User: What surface of the target does the binder cover?

Model: A patch of helices, strands and a connecting loop on a ribosomal protein eL8/eL30/eS12/Gadd45 domain-containing protein from Gemmatimonadota. The structures and binding effects described here are all computed, not measured.

User: The target sequence is: MKKVLSLIGLGYRAGNVSIGVERVRDDLRAGRTYCVVVAEDASTRAHDKAVRLAIARGIPVIRGPSAQVLGAELGKPPVMVVGMRDRGLTDGILSLELEAVRR

The binder, a nanobody, starts as: QVQLVETGGGLVQPGGSLKLSCAASGSTFRLYQMGWYRQAPGKQRELVATMNYPGLEYSEDSVKGRFTISRDNAKNTVYLQMNSLKPEDTAVYYCNARPLPRWRTQYWGQGTQVTVSS

Backbone model:
């Protein structure tokens, strides 16, 4: 999970991360989102508004750490959901998820 | 290459139940986002339910509470339990798979007919 967090942080510094439910929803509707990372303790609202939209559009959804941990990586208060706007970073995140599943 | 085979369709009365099965070939089944779609005559294919790895699920509002998606990774099989069936559920039901990380690639089964009629 720390490597996934590093890629999210890199994406954030490059301006390629949507933060929070409303930004993620906007980017999903615009077709700019390649994957969504949802905090393990994300609220019902985050699931109903952002995660369901991503799944309905066939966008991969990855279970991330707690909202507090995700926020801390971004230098922010707890973050329920982020959207990755870069294909290369997304490919990296999904490859790390595949490695984790093999265990 | 993934091959998907649906079974379990049939004719059922309103209020009845059916359980659809989709057997998948392939060594990485647990890494796939699995889903069920349906297509009624004269309509476009529509999403019914999906199950993401690691078990995040979504169901269309019209079937929520009535249909349940599940998977058995040991058998490379995804299921759709359909309860309280209505005539508007009549359709050909298709199994769908999206492998990680190539999630935009889709594989489809041949479909199984579900008919809900008196």
């Amino acid at each position: 999970m720390k490597k996934v967090l590093s890629l999210i942080g890199l994406g954030y510094r490059a301006g390629n991360v949507s933060i929070g439910v409303e930004r993620v929803r906007d980017d999903l509707r615009a077709g700019r989102t390649y994957c969504v990372v949802v905090a393990e303790d994300a609220s019902t609202r985050a699931h109903d508004k952002a995660v369901r939209l991503a799944i309905a559009r066939g966008i991969p959804v990855i279970r991330g750490p707690s909202a507090q941990v995700l926020g801390a990586e971004l230098g922010k208060p707890p973050v329920m959901v982020v959207g990755m706007r870069d294909r290369g970073l997304t490919d990296g995140i999904l490859s790390l998820e595949l490695e984790a599943v093999r265990r | 290459q993934v091959q998907l085979v649906e079974t379990g369709g049939g004719l059922v009365q309103p209020g009845g139940s059916l359980k659809l099965s989709c057997a998948a070939s392939g060594s990485t089944f647990r890494l796939y986002q699995m889903g069920w779609y349906r297509q009624a005559p004269g309509k476009q294919r529509e999403l019914v339910a999906t199950m993401n790895y690691p078990g995040l699920e979504y169901s269309e509002d019209s079937v929520k509470g009535r249909f349940t998606i599940s998977r058995d990774n040991a058998k490379n099989t995804v299921y759709l339990q359909m309860n309280s069936l209505k005539p508007e559920d009549t359709a050909v039901y298709y199994c769908n798979a999206r492998p990680l990380p190539r999630w935009r690639t889709q594989y489809w089964g041949q479909g199984t007919q579900v008919t809900v009629s008196s």

Numbering runs sequentially along each chain, with no antibody scheme. Each change is made in the running best binder, initially this one. What happens to affinity with Tyr53Lys + Tyr58His?

Model: Predicted affinity falls. Both changes replace tyrosines in the binder's CDR2 loop with more polar residues. Neither the start nor the variant docks reliably in the model, so contacts offer no explanation.

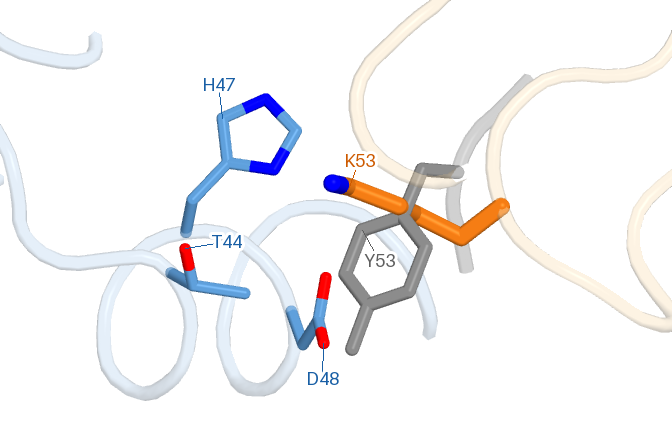
Tyr53Lys near target Thr44, His47 and Asp48, with the old binder overlaid on the new pose (old side chain gray, new orange, target blue). Here and below, any dashes link polar atoms that lie close in one sampled model; the text goes by what most predictions agree on, which may be fewer bonds.

User: How would you classify Pro101Arg + Trp103Thr?

Model: Neutral, as predicted. CDR3 gains a positive charge and loses a bulky ring, but the binder's placement stays uncertain. The start remains the running best.

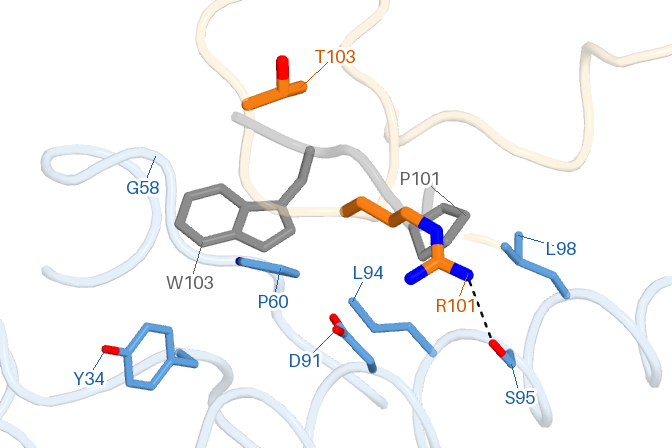
Pro101Arg + Trp103Thr with target Pro60, Asp91, Ser95 and Leu98.

User: Would Ser59Gln + Trp103Val outcompete the running best?

Model: No, it is predicted to lose. A polar CDR2 side chain lengthens and a CDR3 one shrinks, with no trustworthy pose to interpret.

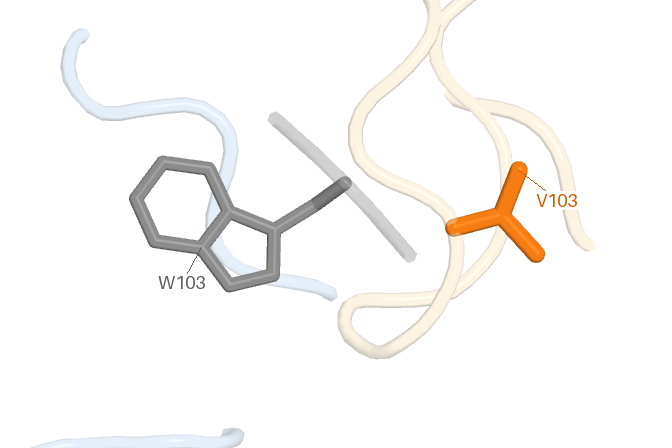
Trp103Val, with the old binder overlaid on the new pose and no target residue near enough to draw.

User: Does Tyr53Leu + Arg104Pro strengthen or weaken binding?

Model: It is predicted to weaken it. CDR2 loses an aromatic ring and CDR3 trades a charge for a rigid proline, but the docking remains unresolved.

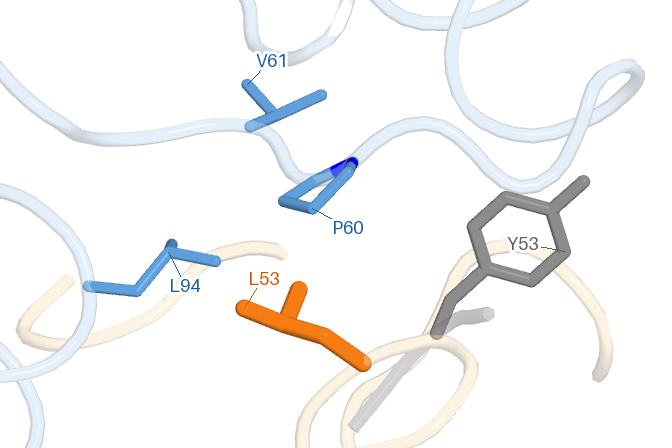
Tyr53Leu near target Pro60, Val61 and Leu94, with the old binder overlaid on the new pose.

User: What does Tyr53Ala + Ser59Ala do to affinity?

Model: Computed affinity drops. Two CDR2 side chains are trimmed to methyl groups, again without a dependable pose.

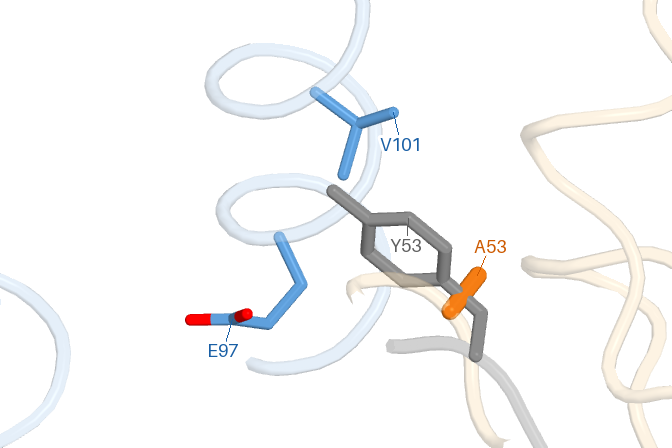
Tyr53Ala with target Glu97 and Val101.

User: Is Tyr58Glu + Pro101Phe enhancing, reducing or neutral?

Model: Affinity-reducing, in the prediction. An acid enters CDR2 and a ring enters CDR3, and the placement is too uncertain to say why this hurts.

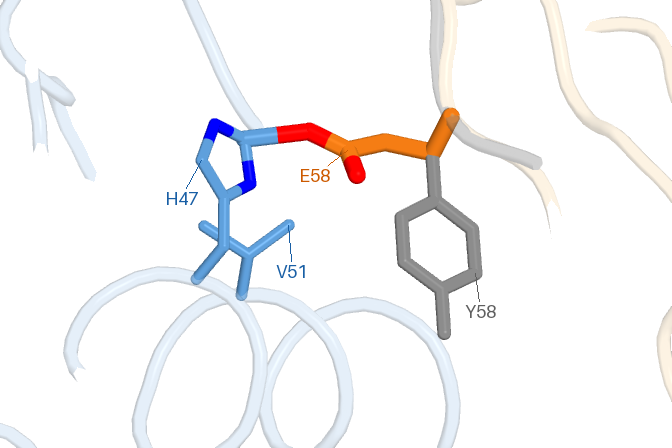
Tyr58Glu near target His47 and Val51, with the old binder overlaid on the new pose.

User: Would Tyr53His + Leu56Phe beat the running best?

Model: Yes, it is predicted to, and it becomes the running best. A well-defined pose now appears. In CDR2, His53 rests against target Glu97 and Val101, while Phe56 nestles among target Val38, His47, Val51, Ile55, Val61 and Arg63. A broad ring plausibly fills that largely hydrophobic pocket better than leucine, though either change could be responsible.

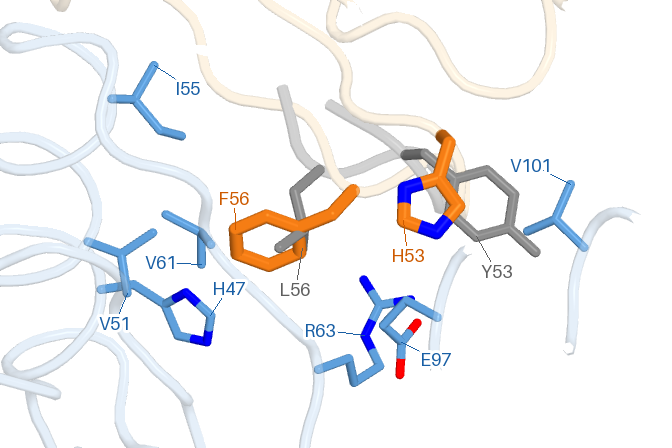
Tyr53His + Leu56Phe with target His47, Val51, Ile55, Val61, Glu97 and Val101.

User: Is binding stronger or weaker with His53Arg + Phe56Leu?

Model: Weaker, by prediction. The pose that held both rings against the target dissolves into uncertainty. Arginine might seem a natural partner for target Glu97, but it does not rescue a binder with leucine back at 56.

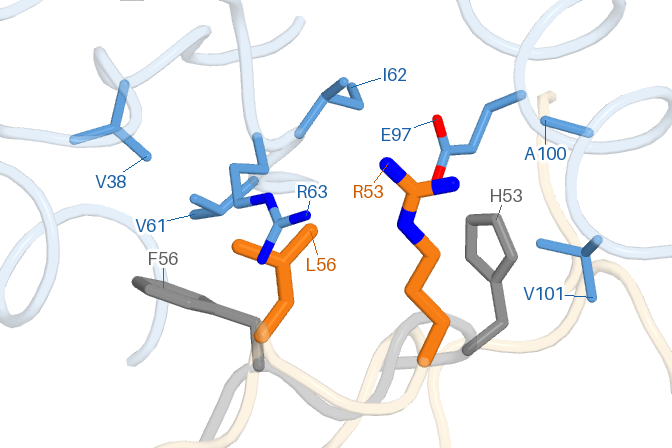
His53Arg + Phe56Leu with target Val38, Val61, Arg63, Glu97 and Val101.

User: How does affinity respond to Tyr58Gln + Arg98Leu?

Model: Predicted affinity falls sharply. Binder Tyr58 lies against target His47, Val51, Arg52 and Ile55, and Arg98 in CDR3 against target Gly58. With both replaced, no reliable pose remains. Losing the ring's broad contact may matter, but the two effects cannot be separated.

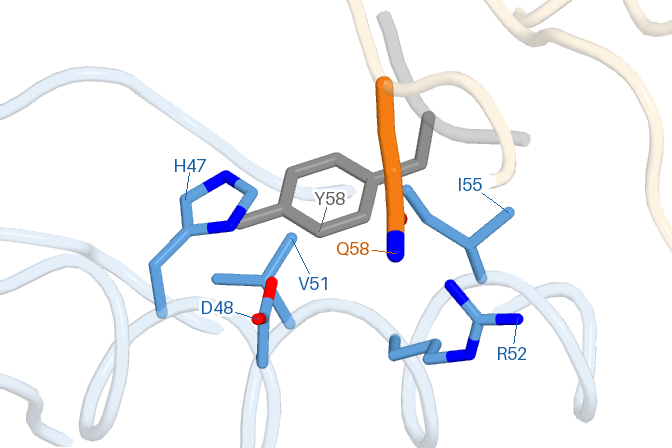
Tyr58Gln with target His47, Val51, Arg52 and Ile55.

User: How would you class Pro101Arg + Trp103Pro?

Model: Affinity-enhancing in the model, and both changes are kept. Binder Pro101 touches only target Leu98, whereas Arg101 forms a salt bridge with target Asp91 and hydrogen bonds to its backbone and to Ser95. Binder Trp103 spans target Tyr34, Gly58, Ile59 and Pro60, while the compact Pro103 retains just Pro60.

The pose shifts. Binder Gln33 gains a hydrogen bond to the backbone of target Gly58, and binder Pro54 meets target Val101. Arginine's polar partners may explain the gain, but it was in the earlier neutral pair too, so context seems to matter.

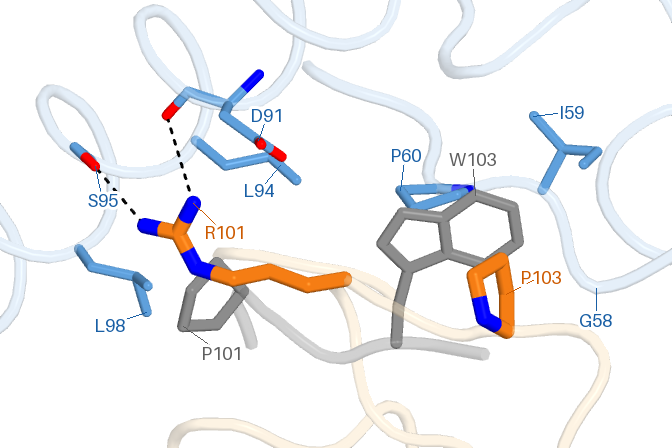
Pro101Arg + Trp103Pro with target Gly58, Pro60, Asp91 and Ser95.

User: Would Tyr58Asp outcompete the running best?

Model: No, it is expected to lose badly. In the running best, Tyr58 hydrogen bonds to target Arg52 and leans on both Arg52 and Ile55. Aspartate could in principle pair with that arginine, yet the variant has no settled pose. This lone change suggests that a short acid cannot replace the ring's packing.

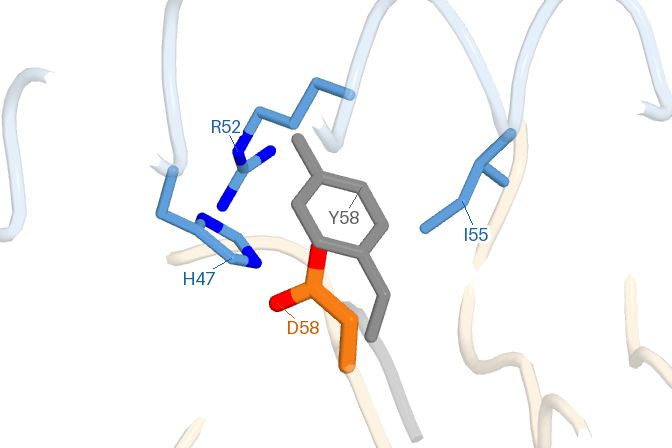
Tyr58Asp with target His47, Arg52 and Ile55.

User: Does Leu31Arg tighten or loosen binding?

Model: It is predicted to loosen it. This CDR1 position still touches target Leu98, but now puts a positive charge beside target Arg102. Binder Arg101 also loses its salt bridge to target Asp91. These costs apparently outweigh new contacts from binder Arg30 and His53 to target Val101.

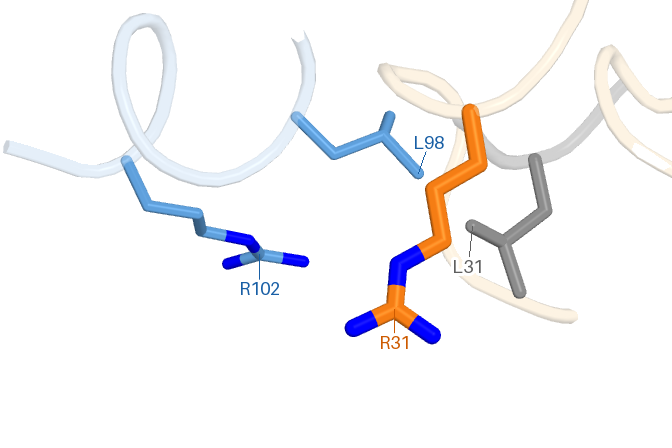
Leu31Arg with target Leu98 and Arg102.

User: What happens to affinity with Gln33Phe + Arg101Leu?

Model: Computed affinity drops steeply, and the pose becomes unreliable. Neither hydrophobic replacement can make the side-chain bonds it displaces, from Gln33 to the backbone of target Gly58 and from Arg101 to target Asp91 and Ser95. Either loss could be to blame.

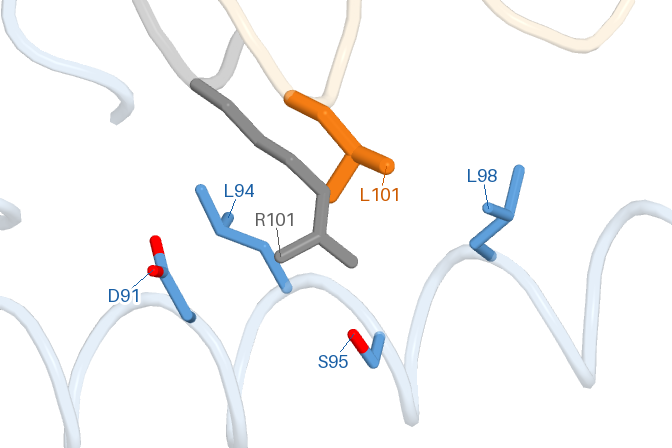
Arg101Leu with target Asp91, Leu94, Ser95 and Leu98.

User: Which class does Pro54Leu fall into?

Model: Strongly affinity-enhancing, as predicted, making it the running best. Proline at this CDR2 position touches target Val101, while leucine lies against Ile62 and Arg63 on a target strand. Its longer hydrophobic side chain and freer backbone may let the loop seat better.

The pose shifts again. Binder Arg30 and Leu31 take up target Val101, and the Gln33 hydrogen bond moves to the backbone of target Ile55. The gain comes despite target Arg52 losing its hydrogen bond with binder Tyr58 and its salt bridge with binder Glu60.

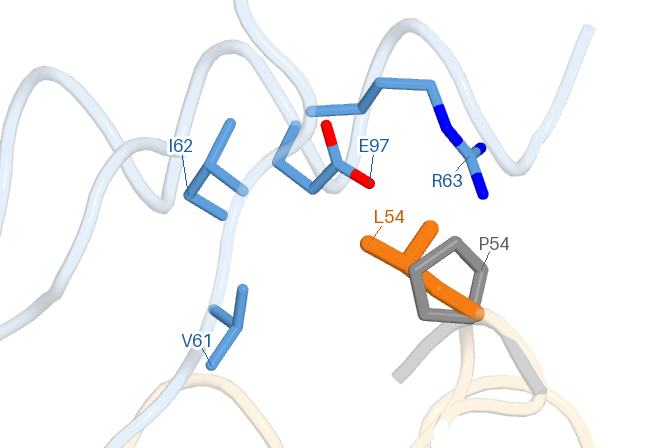
Pro54Leu near target Val61, Ile62, Arg63 and Glu97, with the old binder overlaid on the new pose.

User: Would Phe56Tyr + Tyr58Ile win against the running best?

Model: No, it is predicted to lose by a wide margin. Tyr56 keeps most of the pocket contacts but loses target Arg63. Ile58 keeps target Arg52 and Ala56 and adds Ile55, which binder Thr50 no longer touches. A hydroxyl may suit the hydrophobic pocket poorly, but these modest differences do not explain so large a drop.

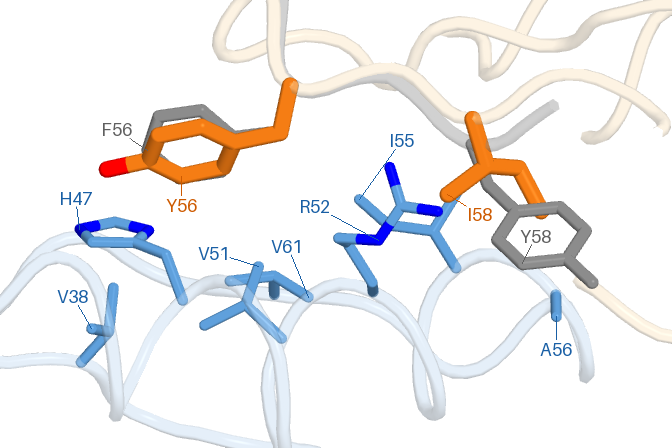
Phe56Tyr + Tyr58Ile with target His47, Val51, Arg52, Ile55, Ala56 and Val61.

User: Does Gln33Leu + Arg98Trp strengthen or weaken binding?

Model: It is predicted to weaken it greatly, leaving no credible pose. Leucine cannot make Gln33's hydrogen bond to the backbone of target Ile55. Tryptophan may also be too bulky where binder Arg98 meets target Gly58.

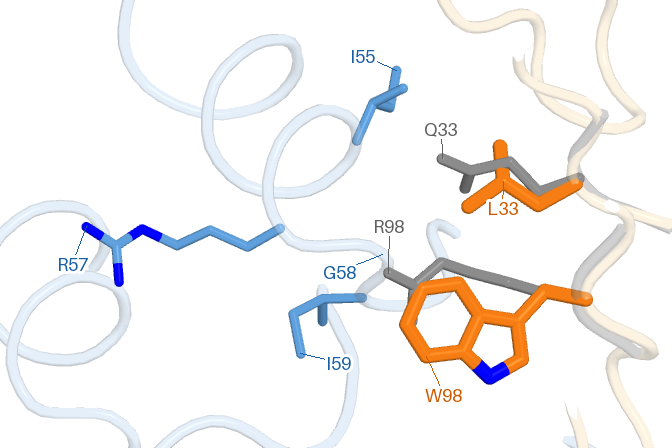
Gln33Leu + Arg98Trp near target Ile55, Arg57, Gly58 and Ile59, with the variant overlaid on the earlier design's pose.

User: Where does affinity go with Gln33His + Phe56Ile?

Model: Far down, in the prediction. His33 preserves the backbone hydrogen bond to target Ile55 and adds packing against Ile55 and Gly58. Ile56 keeps target Val51 and Ile55 but no longer reaches His47, Val61 or Arg63. An underfilled pocket is the likelier cause, though neither change is tested alone.

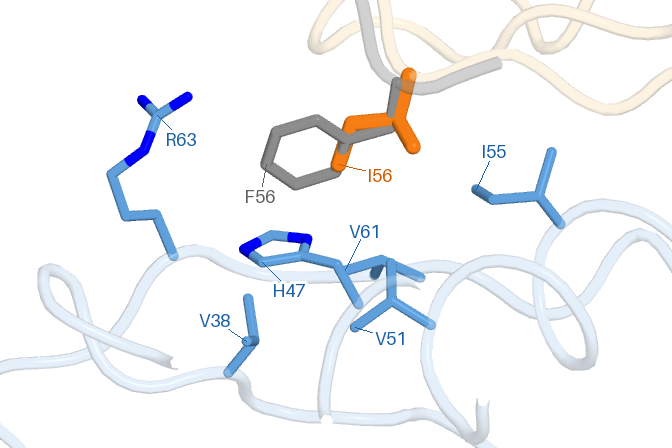
Phe56Ile with target His47, Val51, Ile55, Val61 and Arg63.

User: How would you classify Gln33Leu + Arg102Asn?

Model: Affinity-reducing, by the computation. Leu33 touches target Gly58 but gives up the hydrogen bond to the Ile55 backbone. Binder position 102 has no lasting target contact as either residue, which points toward the lost bond without proving it.

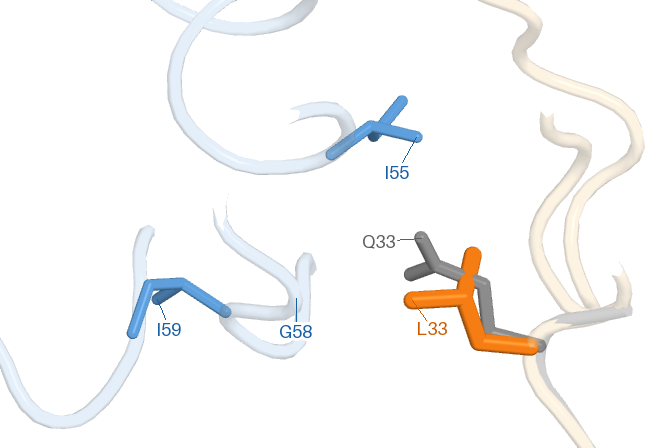
Gln33Leu with target Ile55, Gly58 and Ile59.

User: Which design is best overall?

Model: The one carrying Tyr53His + Pro54Leu + Leu56Phe + Pro101Arg + Trp103Pro. It has a confidently modelled interface and is predicted to bind far better than the start.

Its sequence is: QVQLVETGGGLVQPGGSLKLSCAASGSTFRLYQMGWYRQAPGKQRELVATMNHLGFEYSEDSVKGRFTISRDNAKNTVYLQMNSLKPEDTAVYYCNARPLRRPRTQYWGQGTQVTVSS

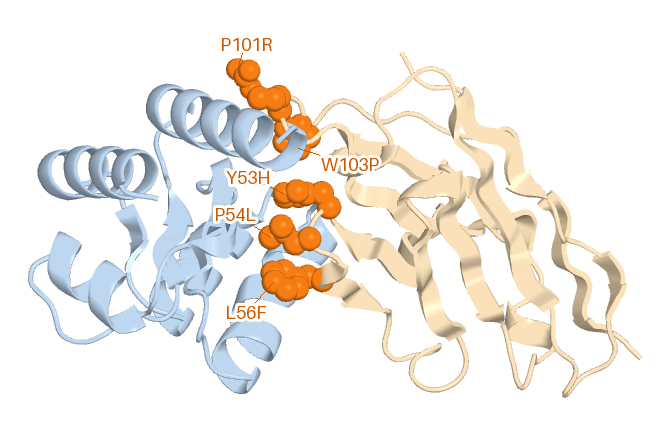
The whole final complex, with the target pale blue, the binder pale orange and side chains that differ from the start as orange spheres.

User: What does this target want from a binder?

Model: The predictions favor a mostly hydrophobic CDR2 core. Binder Phe56 fills the pocket around target Val51, Ile55 and Val61, Leu54 covers target Ile62 and Arg63, and Tyr58 lays its ring on target Arg52 and Ala56. Nearby, binder Leu31 supplies an uncharged contact with target Leu98 and Val101, and compact Pro103 meets target Pro60.

Around these, they favor hydrogen-bonding side chains: binder Gln33 to the backbone of target Ile55, His53 to target Glu97, and Arg101 to target Ser95. Arg101's earlier salt bridge is absent from the final model.

The clearest things to avoid are aspartate at binder position 58 and a positive charge at 31, beside target Arg102. On the less certain evidence of paired changes, the predictions also disfavor shrinking Phe56 or adding a hydroxyl to it, and putting hydrophobic residues in place of binder Gln33, Arg98 or Arg101.